A tyrosine flanked by phenylalanines, on a helix near the end of the target chain, was the most distinctive residue of this site. The target was restriction endonuclease subunit S from Bacteroidota, possibly a single domain of it, and the binder was a helical miniprotein of 64 residues.

Target sequence: MAFVCSHNTPYEKLPEGWAWCRLGDITKTIATKPYQILQSEIEKNGDFPVISQSANYIEGFSSDETKVLKVEDFIIVFGDHTRVVKYIDFDFIVGADGVKVILPNNNLSKYLYYLILNASYKIENRGYSRHFQFLQKEFFPLPPLAEQYRIVQKIETYFSFLNTIESNL

Starting binder: MELSEANKEIVRDIIRNRFRRLFREFGFPEEALDVVMEEEDDEELFELFQELLEELRRARRRRR

This is the structural model for those sequences.
């Protein structure tokens, strides 16, 4: 299936200095197999957190130093079967199949996390199938870095309130 | 610092979709949410979100 590269967004025209970007223009995907352990190897305690594609932010722990994926700034985890999106700024071990590790290029901020998160809400749930390809075909509005910080600040103000209310539901 | 109109539209799209997901989790009809989302003023929309979420929270506590 060939997707037209542009979807309807709130902004058909972008301001000067902005660009339409696909995910592959601004990130790369890290091969996960070197960092992956089996579900049976995940423990309650250990030196390193294990990240899976489940809704649990951290699935558990492992002390297998040889499986640790080092994180310099941040990465994004996308659950290929779950469409779960996680912002990760610590070293971790990959705990399950279906974990896509997205490494941002330079000069990207946490704005990237919110773009991917928003796109994940728009991807139609197809059950236990592969969803990453639909994320890869999405176009994103990319502002200059200073504008990215302003957007993130405002989003996080709103999300802080919503997260607090949601946690008490 | 005030956001440009382009920045406001991005923020609005993201918070709107987050709120839609929360409402779907609780099983509210999309039609009711669409009516609420017609509010154009961002600050009034945010206040409405907070009020509706608080009503959901109160309703869940009464069912304990």
């Amino acid at each position: 299936m060939a997707f037209v590269c542009s979807h309807n967004t709130p902004y058909e025209k972008l301001p000067e200095g902005w660009a339409w970007c696909r995910l592959g223009d601004i990130t790369k995907t890290i091969a996960t197999k070197p960092y992956q352990i089996l579900q049976s190897e995940i423990e309650k305690n250990g030196d390193f957190p294990v990240i899976s594609q489940s809704a649990n932010y951290i699935e558990g722990f492992s002390s297998d130093e040889t499986k640790v994926l080092k994180v310099e700034d941040f990465i994004i985890v996308f659950g290929d079967h779950t469409r779960v999106v996680k912002y990760i700024d610590f070293d971790f071990i990959v705990g399950a199949d279906g974990v896509k590790v997205i490494l941002p290029n330079n000069n990207l901020s946490k704005y990237l996390y919110y773009l991917i998160l928003n796109a994940s809400y728009k991807i139609e749930n197809r059950g236990y199938s592969r969803h990453f390809q639909f994320l890869q075909k999405e176009f994103f509005p990319l502002p200059p870095l200073a504008e990215q910080y302003r957007i993130v600040q405002k989003i996080e103000t709103y999300f802080s309130f919503l997260n607090t209310i949601e946690s008490n539901l | 610092m005030e956001l440009s109109e382009a920045n406001k539209e991005i923020v609005r799209d993201i918070i709107r979709n987050r709120f839609r997901r929360l409402f779907r989790e609780f099983g509210f009809p999309e039609e009711a949410l669409d009516v609420v989302m017609e509010e154009e003023d961002d600050e009034e929309l945010f206040e409405l979100f907070q009020e509706l979420l608080e009503e959901l929270r109160r309703a869940r506590r009464r069912r304990r």

All structures and outcomes here were computed, so each change in binding is a prediction rather than a measurement.

The tyrosine, target Y158, met I15 from the binder's first helix and F46 from its third. The first helix ran from target P15 and W18, past I151 and I155, to Y121 and E166. The third lay against target F161, I165 and L169.

The first design, K8->Y/E43->L, left predicted affinity about the same. Position 8, in the first helix, had no lasting contact with the target as lysine or tyrosine. In the third helix, E43 had only grazed target Y158, and leucine found no steady partner. Neither replacement was kept.

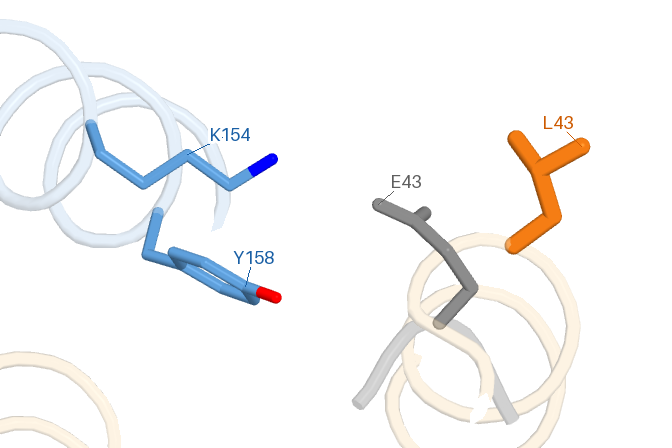
E43->L near target K154 and Y158, with the old side chain gray, the new one orange and target residues blue. Dashes in these pictures mark polar contacts in a single prediction; some don't hold up in repeat predictions, and the text doesn't count them.

The design R18->M/L53->Y was predicted to bind more weakly. Binder R18 had rested against target Y121, F159 and L162 while forming a hydrogen bond to N163 and a salt bridge to E166. Methionine preserved only the packing. In the third helix, Y53 stayed on target I165 and added a hydrogen bond to N168, but binder I14 lost target F159 and binder R57 lost target L169. Either replacement could have been responsible.

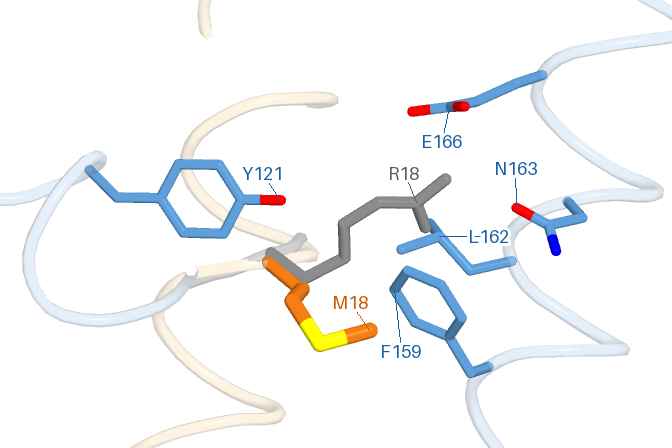
R18->M among target Y121, F159, L162, N163 and E166.

With L22->Y, in the first helix, predicted affinity held level. Tyrosine lay against target E166 as leucine had and added a hydrogen bond to it, perhaps little better than the bonds both groups could make with water. The starting binder remained the best design so far.

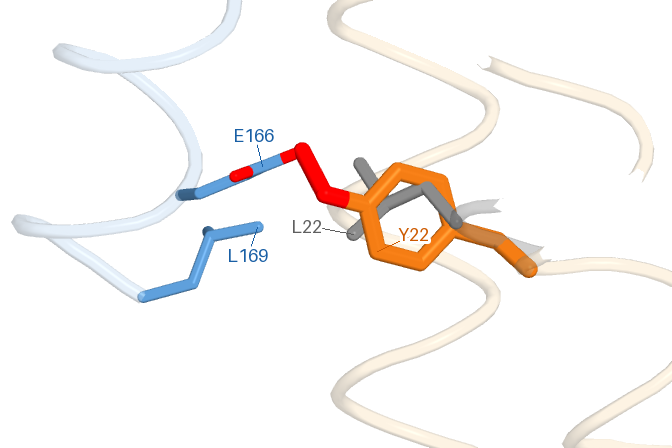
L22->Y beside target E166 and L169.

Next came R21->L, and predicted affinity increased. Both side chains reached from the first helix to target Y121, but leucine probably suited the ring by covering it with a compact, uncharged surface. Elsewhere, binder F49 and L53 gained contact with target Y158 and F161, respectively, while binder R18 lost its hydrogen bond to target N163. L21 was carried forward.

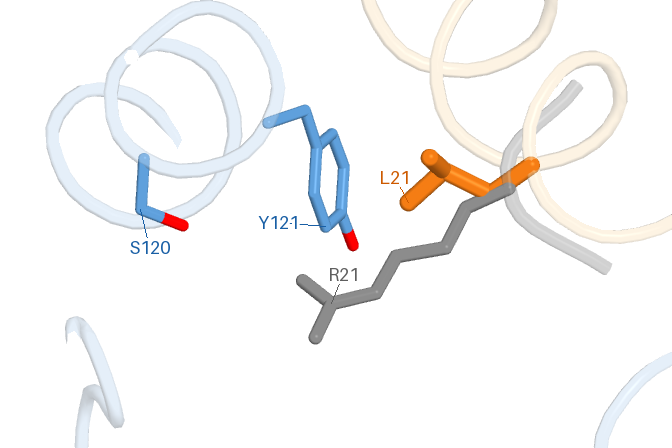
R21->L beside target S120 and Y121.

Replacing the third helix's phenylalanine in F46->L made little difference to predicted binding, and the replacement was set aside. Leucine touched the same target residues, T157, Y158 and F161, and neighboring binder L45 joined it on Y158. An aromatic ring seemed unnecessary here.

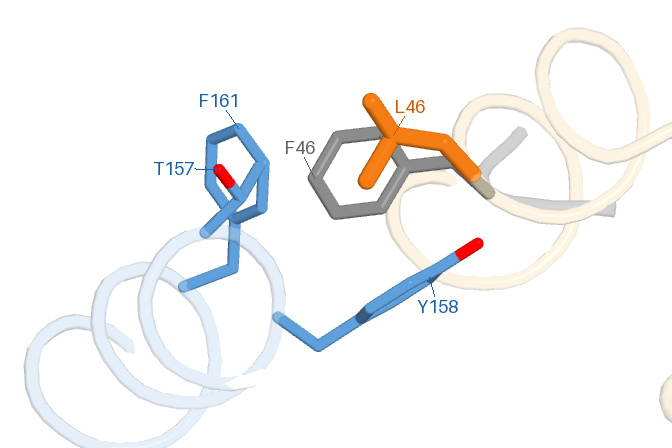
F46->L with target T157, Y158 and F161.

Predicted affinity decreased with Q50->A, one turn farther along that helix. Alanine still touched target F161, so no lost contact explained the result, although a methyl group may have covered less of the ring than glutamine did.

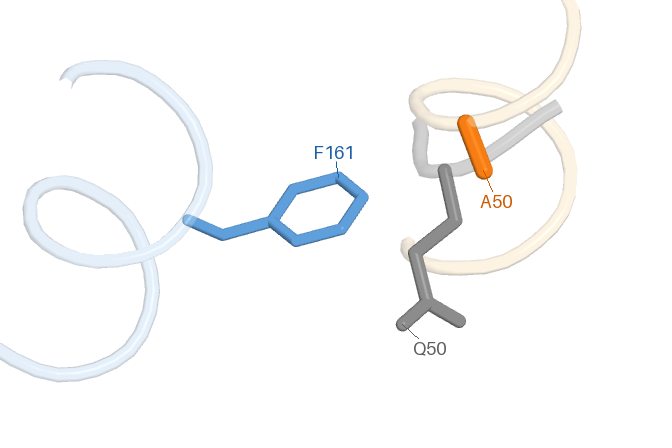
Q50->A next to target F161.

The design R18->Q was predicted to bind far more weakly. Arginine had supplied packing against target Y121, F159 and L162 and a salt bridge to E166, which neutral glutamine could not form. However, this binder could not be placed reliably on the target, so the cause remained uncertain.

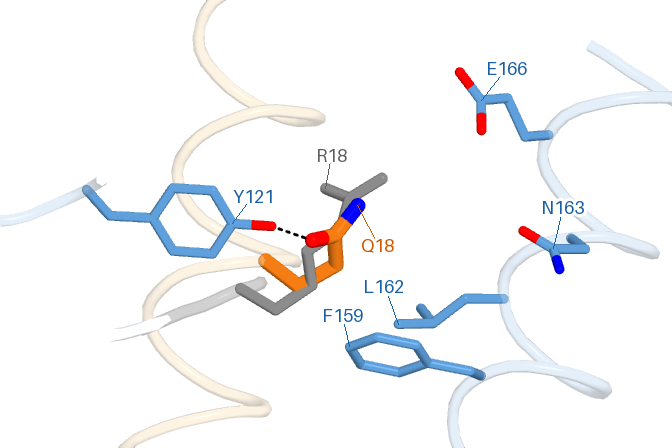
R18->Q with target Y121, F159, L162, N163 and E166.

Late in the third helix, R57->G left predicted affinity essentially unchanged. Glycine gave up most of arginine's contact with target L169, but binder F28 took up a contact with that leucine, possibly compensating. R57 was retained.

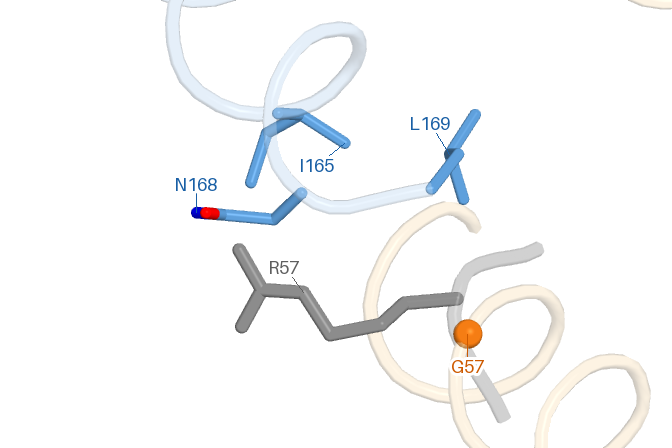
R57->G near target I165, N168 and L169.

For R18->K/L53->V, predicted affinity decreased. Lysine kept the positive charge and the contacts with target Y121 and F159, yet lost L162 and the salt bridge to E166. Valine reached only target I165, whereas leucine had also touched F161 and L162. Both seemingly conservative replacements shortened a side chain and thinned the interface, and their effects could not be separated.

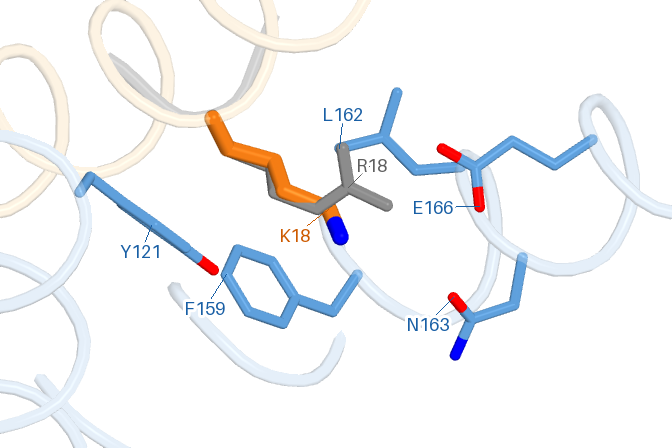
R18->K among target Y121, F159, L162, N163 and E166.

The design N7->Q, altered early in the first helix, was predicted to bind more tightly. Glutamine kept the packing against target W18 and I151 and formed a hydrogen bond to E147. Asparagine had made that bond in the starting complex but lacked it in the best design so far, so the extra methylene may have put it within easier reach. Binder I10 also gained contact with target Y111. Q7 was carried forward with L21.

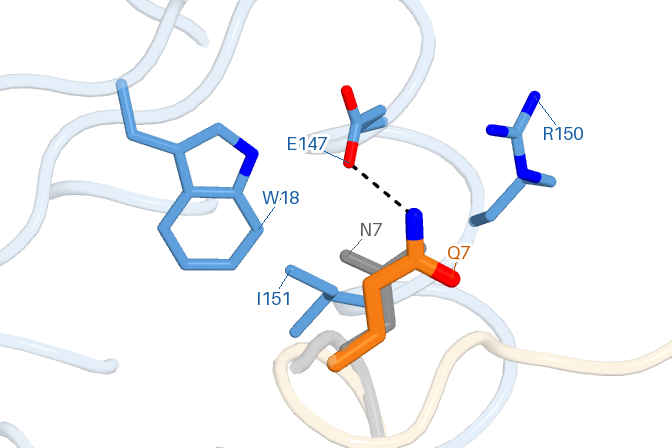
N7->Q amid target W18, E147, R150 and I151.

With I14->R/F19->L, both in the first helix, predicted affinity decreased sharply. I14 had nestled among target Y114, N118, I155 and F159, and F19 had touched target L162. Putting a charge into the largely nonpolar surroundings of position 14 was a plausible cause, but the modelled placement was unreliable and neither replacement was tested alone.

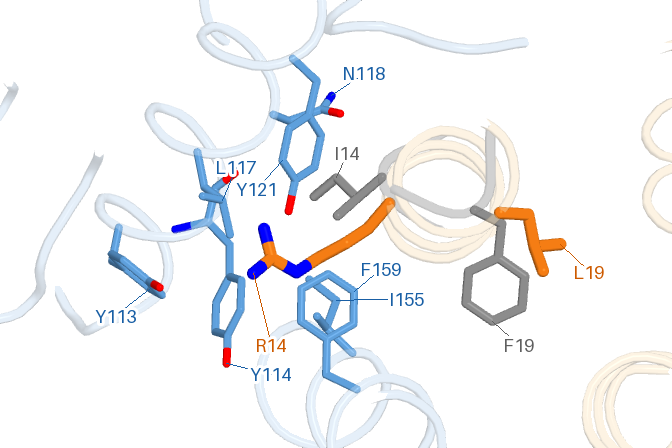
I14->R/F19->L laid onto the earlier design's pose, with target residues including Y114, N118, I155 and F159.

The replacement E51->G had no appreciable effect on predicted binding and was not adopted. This third-helix position made no persistent contact with the target before or after, so there was little at the interface to lose.

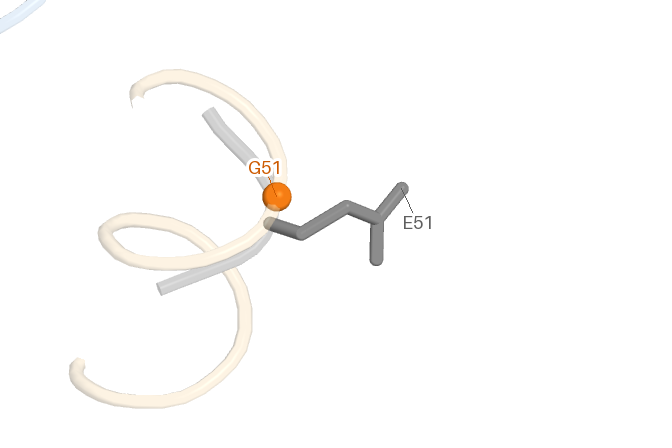
E51->G, with no target residue close enough to be drawn.

Combining A6->L/Q7->R gave a design predicted to bind more weakly. Leucine touched target P15 and W18, as alanine had. Arginine exchanged the hydrogen bond with target E147 for a salt bridge, but left W18 and approached the positive charge of R150. Binder L3 also shifted from target R150 and K154 to W18. Repulsion at position 7 or added bulk at position 6 may have outweighed the new ion pair.

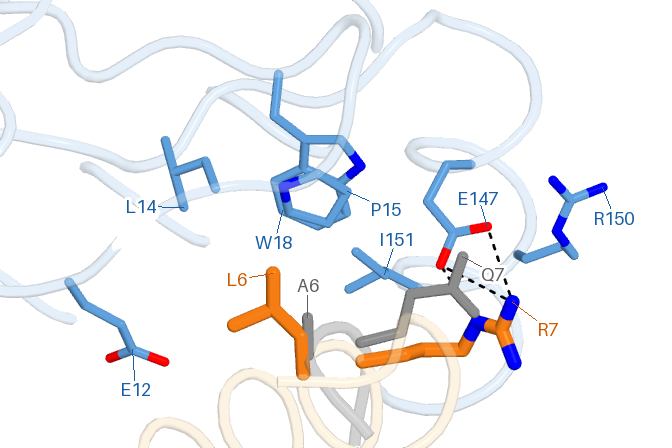
A6->L/Q7->R with target residues including P15, W18, E147 and R150.

Predicted affinity stayed much the same with L3->V/E9->D. In the binder's opening loop, valine contacted target P15 and E147 where leucine had contacted R150 and K154, apparently an even trade. Neither acidic residue at binder position 9 engaged the target steadily. The pair was not kept.

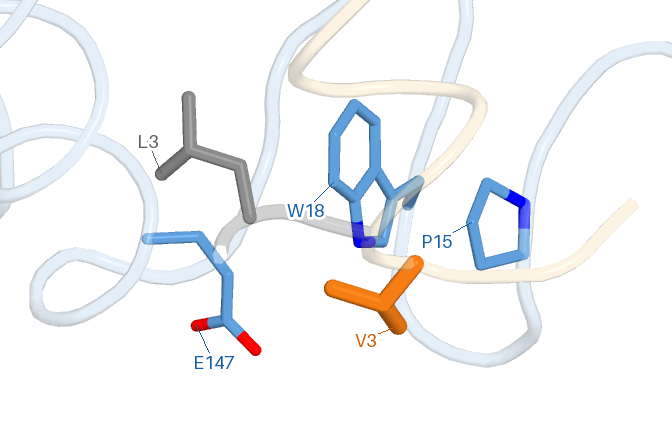
L3->V near target P15, W18 and E147, with the old binder laid onto the new pose.

In the third helix, F49->I/Q50->M produced no clear change in predicted affinity. Isoleucine took over phenylalanine's contact with target Y158, while methionine kept glutamine's contact with F161 and extended to I165. These target rings seemed to accept more than one sizable partner. The best design so far still carried only Q7 and L21 as replacements.

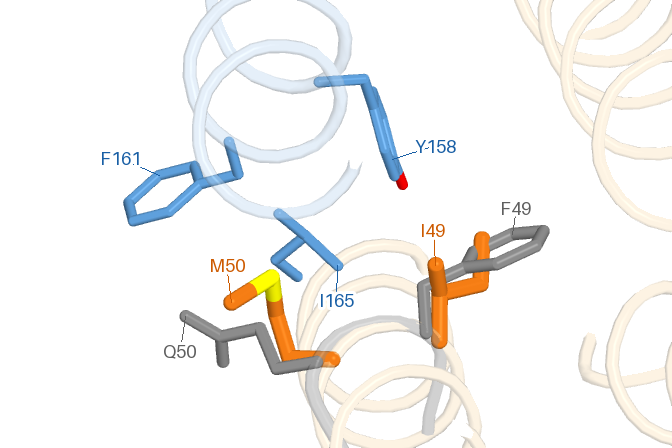
F49->I/Q50->M against target Y158, F161 and I165.

The design R18->Q/F46->L was predicted to bind more tightly. Glutamine gave up arginine's contacts with target Y121, L162 and E166, kept F159, and settled against L117, forming a hydrogen bond to its backbone. L46 preserved the contacts with target T157, Y158 and F161. The first helix also repacked: binder I15 gained target I155 and binder F19 gained target Y158 and F159, although binder I14 lost F159.

Separately, R18->Q had greatly decreased predicted affinity and F46->L had been neutral, both before Q7 was present. The smaller residue at 46, the glutamine at 7, or both may have allowed a fit in which Q18 could reach the target backbone. Q18 and L46 were carried forward together.

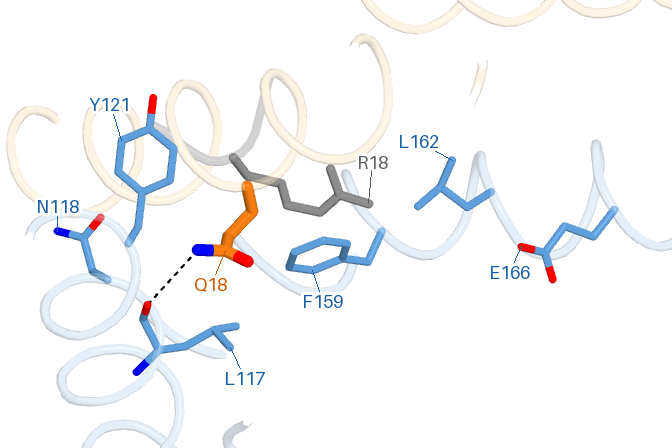
R18->Q with target L117, N118, Y121, F159, L162 and E166.

After A6->G, predicted affinity decreased steeply. Alanine's methyl group had fitted against target P15 and W18, whereas glycine scarcely reached W18. Binder I10 lost target I151, and binder F19 lost target Y158. Glycine probably both removed useful packing and loosened the start of the first helix.

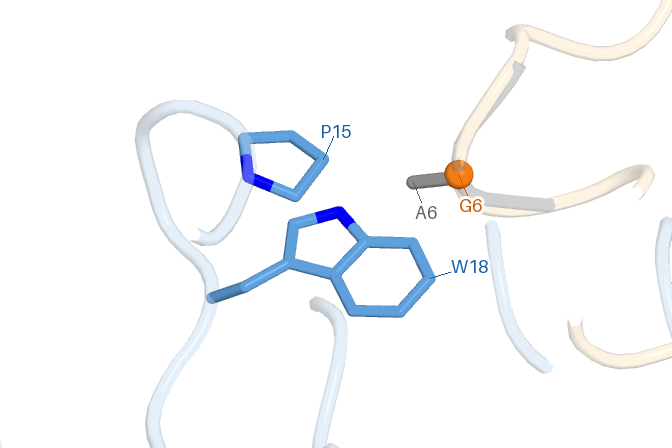
A6->G beside target P15 and W18.

With L45->K, the binder was predicted to bind much more weakly. Leucine had projected from the third helix onto target Y158, which lysine only brushed. Binder M37 gained contact with that tyrosine, but binder F19 lost it, and binder L22 lost target L162. A charged side chain seemed to disturb the nonpolar cluster around the ring.

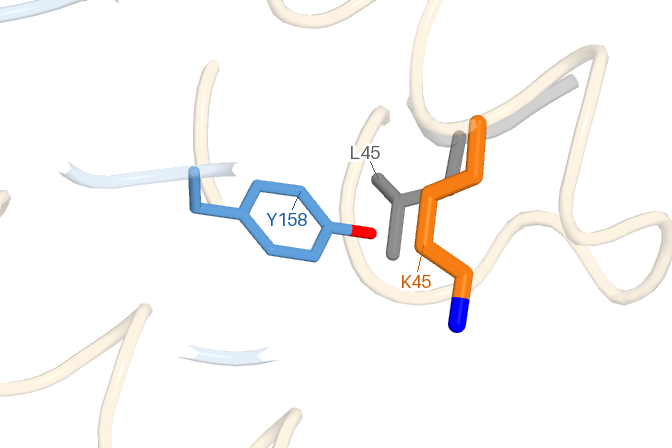
L45->K next to target Y158.

The best design overall was therefore N7->Q/R18->Q/R21->L/F46->L. It was predicted to bind far more tightly than the starting binder, and its interface was modelled with confidence.

Final binder: MELSEAQKEIVRDIIRNQFRLLFREFGFPEEALDVVMEEEDDEELLELFQELLEELRRARRRRR

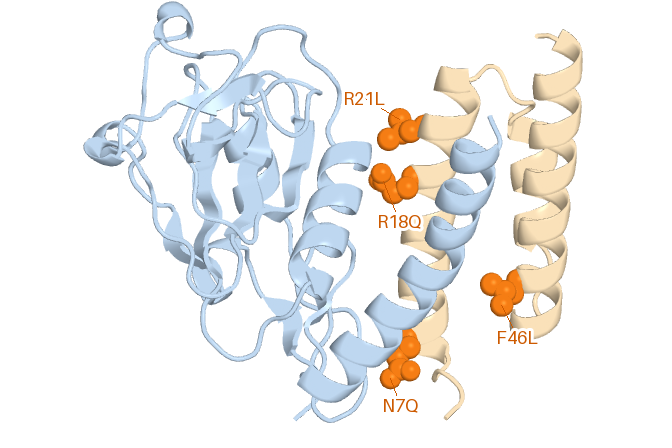
The final complex, with the target pale blue, the binder pale orange and side chains that differ from the start as orange spheres.

Taken together, the predictions favored a continuous nonpolar face built from the first and third helices. Binder V11, I15, F19, L45, L46 and F49 surrounded target Y158, while binder I10 and I14 covered target I151 and I155, respectively. Leucine was preferred to arginine at position 21, opposite target Y121. Target F161 was served by binder L53 and by glutamine or methionine, rather than alanine, at position 50. Alanine suited position 6, against target P15 and W18.

Among polar groups, the predictions favored glutamine at position 7, bonded to target E147, and glutamine at 18, bonded to the backbone of target L117, though the latter helped only in the design that also had Q7 and L46. Binder D13 and N17 supplied hydrogen bonds to target N118 but were never varied. The predictions argued against glycine at 6 and lysine at 45 and, less certainly because other replacements accompanied them, against arginine at 7 or 14. Replacements at positions without steady target contact offered no predicted gain.